Designing a minibinder against archaeal RNase P component 2

Target sequence: MQHFYPQKIEVSNIVRGKNRKRYIGFKIIGDRINFSELDKTIKEKCKEKLGKEPKEIYLKMIKFKNNYGIIRCTHIEKENIIKLLRSIDKVGNISVKIETIAISGTIKALIRKHMKEIF

Starting binder sequence: PNWRLVSDGPAARIYESIERVPAPDGDDDDFLYRILFWYVDKRTGQPTLVTATFPNDLDDPESQEILDQAVEKLKALGLDDVAAALRRAVRRLQ

A model of the two together, with the target as the first chain:
Amino acid sequence: MQHFYPQKIEVSNIVRGKNRKRYIGFKIIGDRINFSELDKTIKEKCKEKLGKEPKEIYLKMIKFKNNYGIIRCTHIEKENIIKLLRSIDKVGNISVKIETIAISGTIKALIRKHMKEIF
Amino acid sequence: PNWRLVSDGPAARIYESIERVPAPDGDDDDFLYRILFWYVDKRTGQPTLVTATFPNDLDDPESQEILDQAVEKLKALGLDDVAAALRRAVRRLQ
Repeated sequence: MQHFYPQKIEVSNIVRGKNRKRYIGFKIIGDRINFSELDKTIKEKCKEKLGKEPKEIYLKMIKFKNNYGIIRCTHIEKENIIKLLRSIDKVGNISVKIETIAISGTIKALIRKHMKEIF
Repeated sequence: PNWRLVSDGPAARIYESIERVPAPDGDDDDFLYRILFWYVDKRTGQPTLVTATFPNDLDDPESQEILDQAVEKLKALGLDDVAAALRRAVRRLQ
């Protein structure tokens, strides 16, 4: 058999098993708030309270609907982000309280198990 | 690998294999998808092995970015049929 030496192409090369991600579901109690103001508040709190840029800990708002949200971070920071969310009492000019619902390793499992009727 | 024929056109034949690769120190949800395509050019007989690796959460925006970049790379190489097969494979896994 000749001509079975394949050309090899890697179109994605992930070596990210070291920093696992966690997804935190949360609810905002209070008046309806704007996604952009919430995102800004969370990022400011991340810098202030954790001394880290959001990108360093993979901090990202994944979904936000009707004062329910899902936020991502690294596994290592999950408790710090829960505490950060609980520390927020105002978004823009609106007084709020943020409660965590659940944590999961995937968005699919988080929604299926704990937020099915929301997303 | 367990190859499955996913495309057979006049110019090329494409086989697919999908596996879950456990991540080191991971829990049950902590693995990588490794998607392989064996592309055979019918004119020359030359095989091409295409490899794409994804995180276990394909709904994460990072995974969508990886998919889009992989598709763009494949199209730039003239492998549009493989790019289409990759999109179908990822959609099936979601």

The target is a protein subunit of the enzyme that trims precursor tRNAs. Our 94-residue binder lays its fourth strand alongside target residues Gln7 to Val11, pairing backbone to backbone. Its first helix covers the target's Ile9, Val11 and Ile14, while its acidic residues meet the target's Arg20, Lys21, Arg22 and Arg72. Nothing here is measured: all structures and binding effects are computational predictions. The starting design is the first running best.

1. This variant changes Thr53 to Leu and Asp60 to Val. Thr53 touches target Ile14 and makes a backbone hydrogen bond to Ser12; Asp60 hydrogen-bonds to target Tyr23 and forms a salt bridge with Arg72. The binder bearing both is predicted to engage the target less tightly than the running best does. No reliable binding mode emerges. Valine cannot make aspartate's polar bonds, a plausible cost, though Leu53 may contribute.

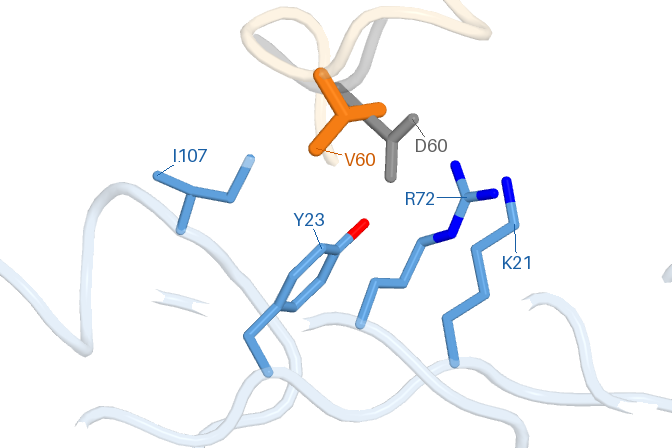
Asp60 to Val, overlaid on the earlier pose near target Lys21, Tyr23, Arg72 and Ile107, with the old side chain gray, the new one orange and target residues blue. Throughout, dashed lines are the polar contacts of just the one model drawn; the discussion ignores those that don't recur across predictions.

2. Asp57 goes to Leu and Leu77 to Ile. Asp57, in a loop, lies against target Tyr23, Thr106 and Ile107, hydrogen-bonding to the Ile107 backbone; helical Leu77 touches target Ile9. In terms of predicted binding, the pair makes the binder inferior to the running best. Its placement is uncertain. Leucine at 57 may leave a target backbone group unsatisfied, and isoleucine's branching may suit the helix less well.

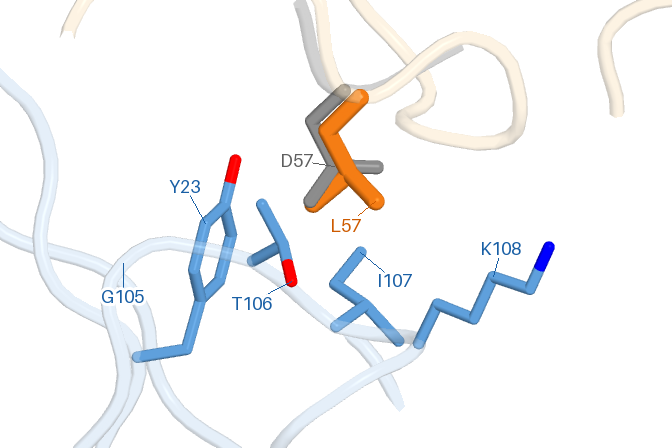
Asp57 to Leu, overlaid on the earlier pose near target Tyr23 and Gly105 to Lys108.

3. Gln46 goes to Lys and Ile66 to Val. Gln46 hydrogen-bonds to the backbone of target Tyr5, and Ile66 rests on target Ile14. Computed affinity turns out about unchanged, so the running best stays. Lys46 finds no lasting partner, Val66 still reaches Ile14, and binder Asn56 gains a hydrogen bond to the target's Gly105 backbone. The Gln46 bond seems dispensable, or is compensated.

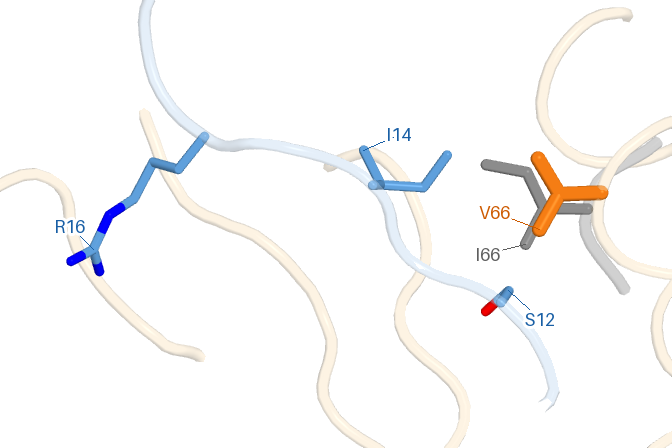
Ile66 to Val, with target Ser12, Ile14 and Arg16.

4. Pro47 goes to Leu and Val50 to Ala, both in the pairing strand. Pro47 contacts target Phe4 and Pro6 and pairs with the Gln7 backbone; Val50 touches target Val11. This binder is expected to hold the target about as tightly as the running best, and is not kept. Leu47 loses Phe4 but retains the rest, while Ala50 only grazes Ile9. Backbone pairing probably matters more here than these side chains.

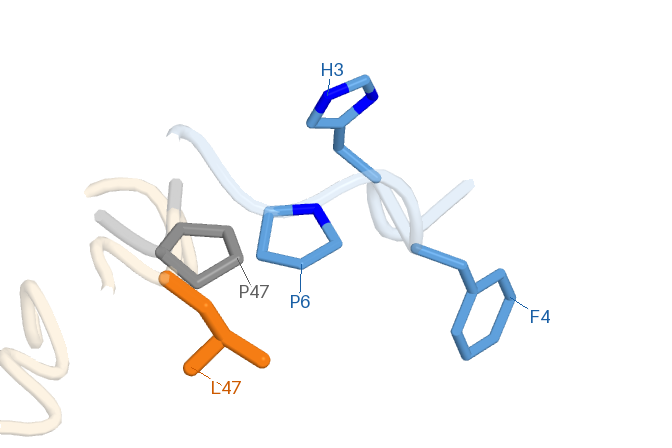
Pro47 to Leu, with target His3, Phe4 and Pro6.

5. Asp30 goes to Ser and Asp59 to Trp. Asp30, in the third strand, forms a salt bridge with target Arg20; Asp59, in a loop, only brushes target Ile107 and Lys108. For predicted binding, the result is far superior, and it becomes the running best. Ser30 largely releases Arg20, while Trp59 lies across target Ile107, Lys108 and Ile111. Burying that nonpolar surface under an indole is a likely explanation, although neither change is tested alone.

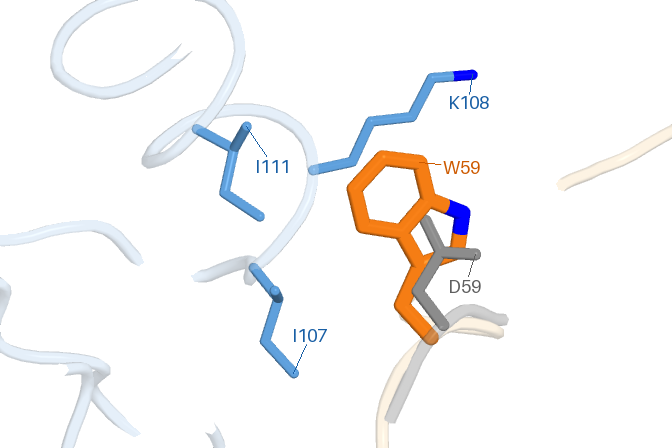
Asp59 to Trp, with target Ile107, Lys108 and Ile111.

6. Asp27 goes to Trp and Pro61 to Thr. In the running best, Asp27 makes salt bridges with target Arg20 and Arg22, and Pro61, at the start of the first helix, touches target Ile62. Modelled affinity comes out far lower. The binder moves, placing Trp27 on target Ile14 and Arg16 and leaving Thr61 barely reaching Thr106. Binder Asp28 and Asp29 find arginine partners, but Asp57 loses target Tyr23 and Trp59 loses Ile107. Removing either the charge or the rigid proline could unseat it.

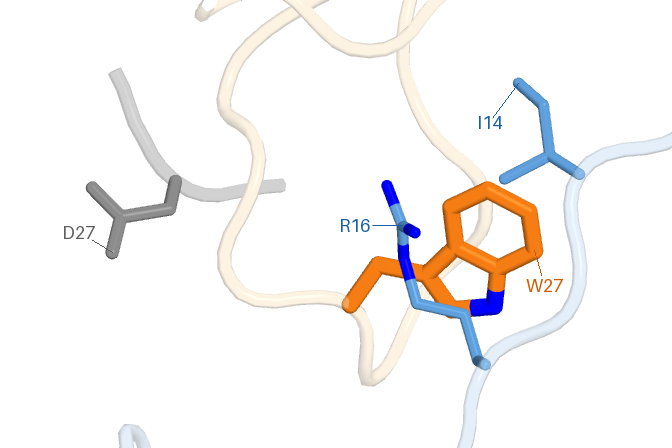
Asp27 to Trp, with the old binder overlaid on the new pose near target Ile14 and Arg16.

7. Ser30 goes to Glu and Leu49 to Ile. Ser30 scarcely reaches target Arg20; Leu49 contacts target Pro6 and Lys8 and pairs with the Gln7 and Ile9 backbones. This binder is predicted to engage more tightly and becomes the running best. Ile49 keeps the same contacts. Glu30 lies along target Arg16 and Arg20, forming a salt bridge with Arg16 and a hydrogen bond to the Gly17 backbone. Binder Glu16 and Asp25 gain salt bridges to target Lys108 and Arg20 respectively, although binder Arg4 also nears Lys108, and Asp57 loses Tyr23. A long acid plausibly suits this basic loop, and isoleucine may help by favoring the strand.

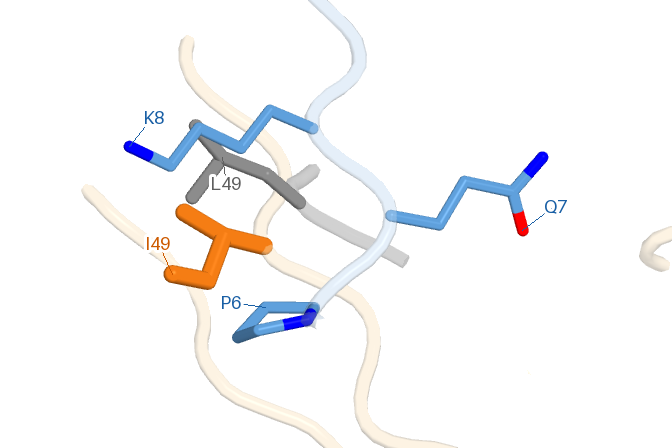
Leu49 to Ile, with target Pro6, Gln7 and Lys8.

8. Ala23 goes to Gly and Pro61 to Ala. Ala23 touches target Arg20, and Pro61 now sits against target Lys60 and Ile62. In computed binding, the variant is far inferior to the running best. It has no dependable position on the target. Both changes remove nonpolar surface and free the backbone, which may loosen these contacts.

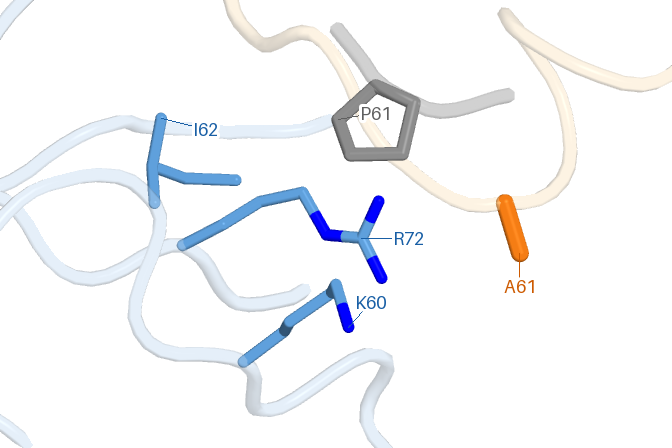
Pro61 to Ala, overlaid on the earlier pose near target Lys60, Ile62 and Arg72.

9. Pro47 goes to Arg and Pro55 to Met. Pro47 covers target Phe4 and Pro6, and Pro55, at the other end of the strand, touches target Ile14. Predicted affinity falls sharply. Arg47 keeps Pro6 and its backbone pairing, Met55 hardly reaches Ile14, and the binder shifts, exchanging the salt bridges of its Glu16 and Asp25 for others to target Arg22. Since Leu47 is tolerated without Phe4, I suspect the added positive charge or the loss of Pro55.

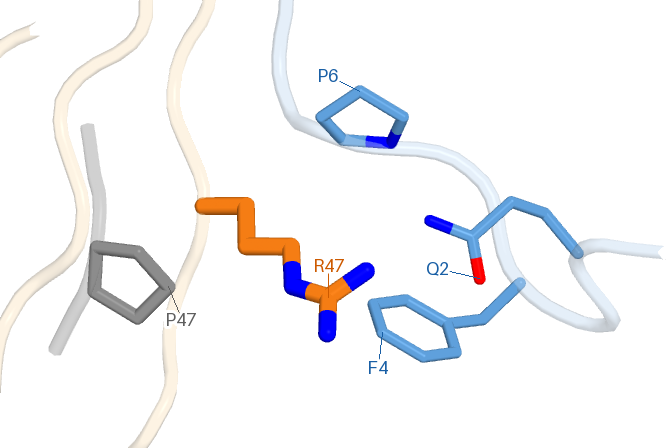
Pro47 to Arg, with the old binder overlaid on the new pose near target Gln2, Phe4 and Pro6.

10. Ala70 goes to Ser and Lys73 to Gly, both in the first helix. Each touches target Val11, and Lys73 also hydrogen-bonds to the target's Glu10 backbone. The resulting binder is expected to engage far less tightly than the running best. No convincing complex forms in the model. Serine puts a hydroxyl at a nonpolar contact, while glycine removes a side chain and probably weakens the helix.

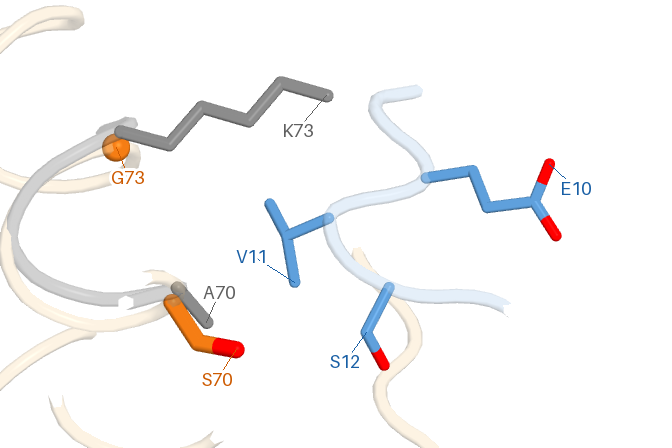
Ala70 to Ser and Lys73 to Gly, overlaid on the earlier pose near target Glu10, Val11 and Ser12.

11. Val21 goes to Gln and Val50 to Leu. Val21, in the second strand, skims target Arg16, and Val50 rests on target Val11. The pair leaves predicted binding far inferior to the running best's. Gln21 hydrogen-bonds to Arg16 and Leu50 contacts target Ile9, but the binder repositions and its Glu16 loses target Lys108. With alanine tolerated at 50, leucine may be too bulky, though Gln21 could equally be responsible.

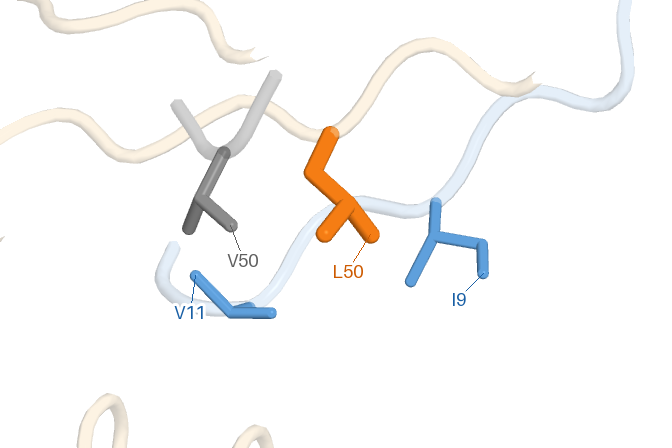
Val50 to Leu, with target Ile9 and Val11.

12. Glu30 goes to Asp and Asn56 to Glu. Glu30 engages target Arg16, Gly17 and Arg20; Asn56 lies against target Lys21 and Tyr23 and hydrogen-bonds to the Lys21 and Gly105 backbones. Computed affinity proves much lower. The binder cannot be placed reliably. The shorter acid may miss Arg16, but the starting design accommodates Asp30, so losing the amide at 56 is also a strong suspect.

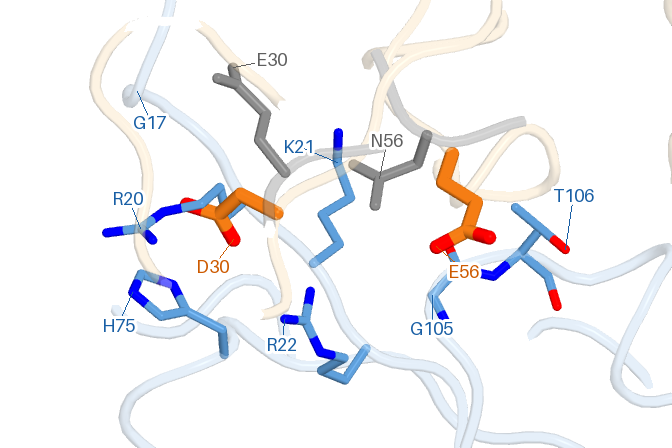
Glu30 to Asp and Asn56 to Glu, overlaid on the earlier pose near target Gly17, Arg20 to Arg22, His75, Gly105 and Thr106.

13. Glu30 goes to Tyr and Phe54 to Glu. Glu30 holds target Arg16 by a salt bridge, while Phe54 makes only marginal contact with target Ile14. This binder is modelled as engaging far less tightly than the running best. It settles differently, with Tyr30 on target Gly105 and Glu54 skimming Ile14 and Val15. The lost salt bridge may matter, and Phe54 may support the binder's own fold.

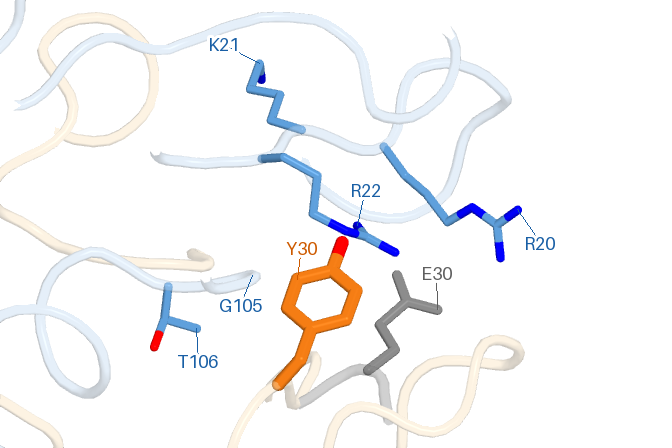
Glu30 to Tyr, with the old binder overlaid on the new pose near target Arg20 to Arg22, Gly105 and Thr106.

14. Glu30 goes to Arg and Leu79 to Ile. Glu30 sits between target Arg16 and Arg20; Leu79, in a loop, brushes target Gln7 and Ile9. Predicted binding is far inferior to that of the running best. Arg30 now lies against Arg20, and Ile79 remains peripheral. Binder Trp59 regains target Ile107 and Lys108, but binder Phe31, Ile49 and Thr53 lose packing. Repulsion between the arginines is the likeliest cause, though it is not isolated.

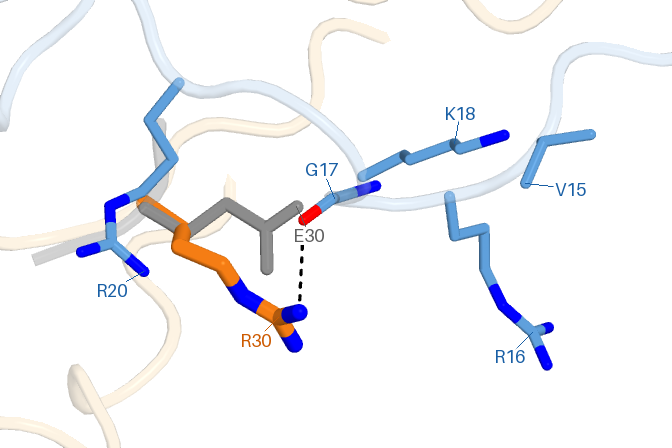
Glu30 to Arg, with target Val15 to Lys18 and Arg20.

15. Leu32 goes to Trp and Ala52 to Ser. Leu32, in the third strand, contacts target Ile14 and Arg16; Ala52 lies at the fringe of target Val11 and Ser12. Expected affinity drops greatly. The model gives no trustworthy arrangement. Tryptophan may overfill the space leucine occupies, and serine may disturb the pairing strand.

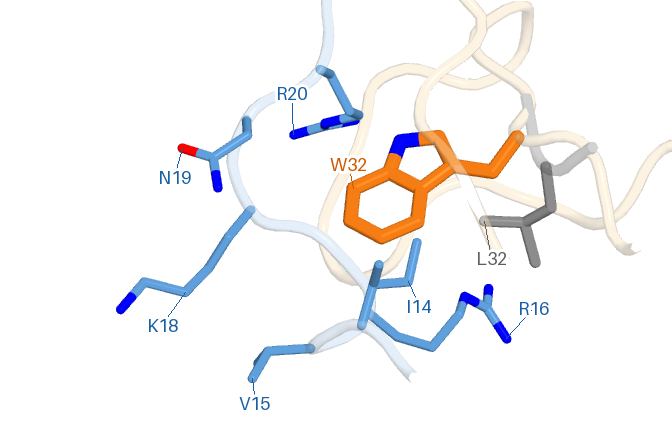
Leu32 to Trp, overlaid on the earlier pose near target Ile14 to Arg16 and Lys18 to Arg20.

16. Thr44 goes to Asn and Leu74 to Glu. Thr44, in a loop, grazes target Phe4, and helical Leu74 covers target Ile9 and Val11. The binder bearing these is predicted to engage far less tightly than the running best. It shifts, leaving Asn44 without a stable partner and Glu74 just reaching target Ser12. The cost of burying a carboxylate on a hydrophobic patch probably explains this.

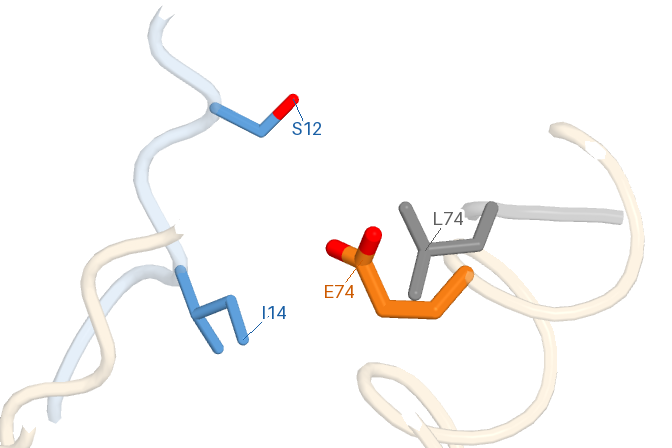
Leu74 to Glu, with the old binder overlaid on the new pose near target Ser12 and Ile14.

The best design overall is variant 7, carrying Asp30 to Glu, Leu49 to Ile and Asp59 to Trp. It is predicted to bind far better than the start, with a confidently modelled interface.

Final binder sequence: PNWRLVSDGPAARIYESIERVPAPDGDDDEFLYRILFWYVDKRTGQPTIVTATFPNDLWDPESQEILDQAVEKLKALGLDDVAAALRRAVRRLQ

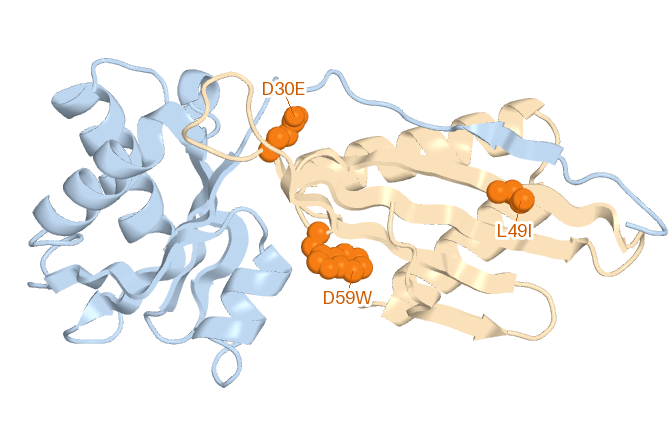
The final complex, with the target pale blue, the binder pale orange and side chains that differ from the start as orange spheres.

Because changes come in pairs, advice on single positions is inference. The predictions favor a binder whose residues 47 to 51 pair with the target's strand edge, with nonpolar surfaces from binder Leu32, Pro55, Ala70, Lys73, Leu74 and Leu77 covering target Ile9, Val11 and Ile14. They favor acids facing the target's basic loop, notably binder Asp25, Asp28 and Glu30. Binder Asn56, Asp57 and Asp60 supply polar bonds to the target's backbone, Tyr23 and Arg72, and Pro61 seems worth keeping. Trp59 arrives with the largest predicted gain, but its packing is not a firm feature of the final interface.

Binder positions 46 and 66 appear tolerant of modest changes, as do 47 with leucine and 50 with alanine. The predictions argue against positive charge at 30, charge at 74, extra bulk at 32 or 50, nonpolar replacements at 57 or 60, and glycine in the contacting helix.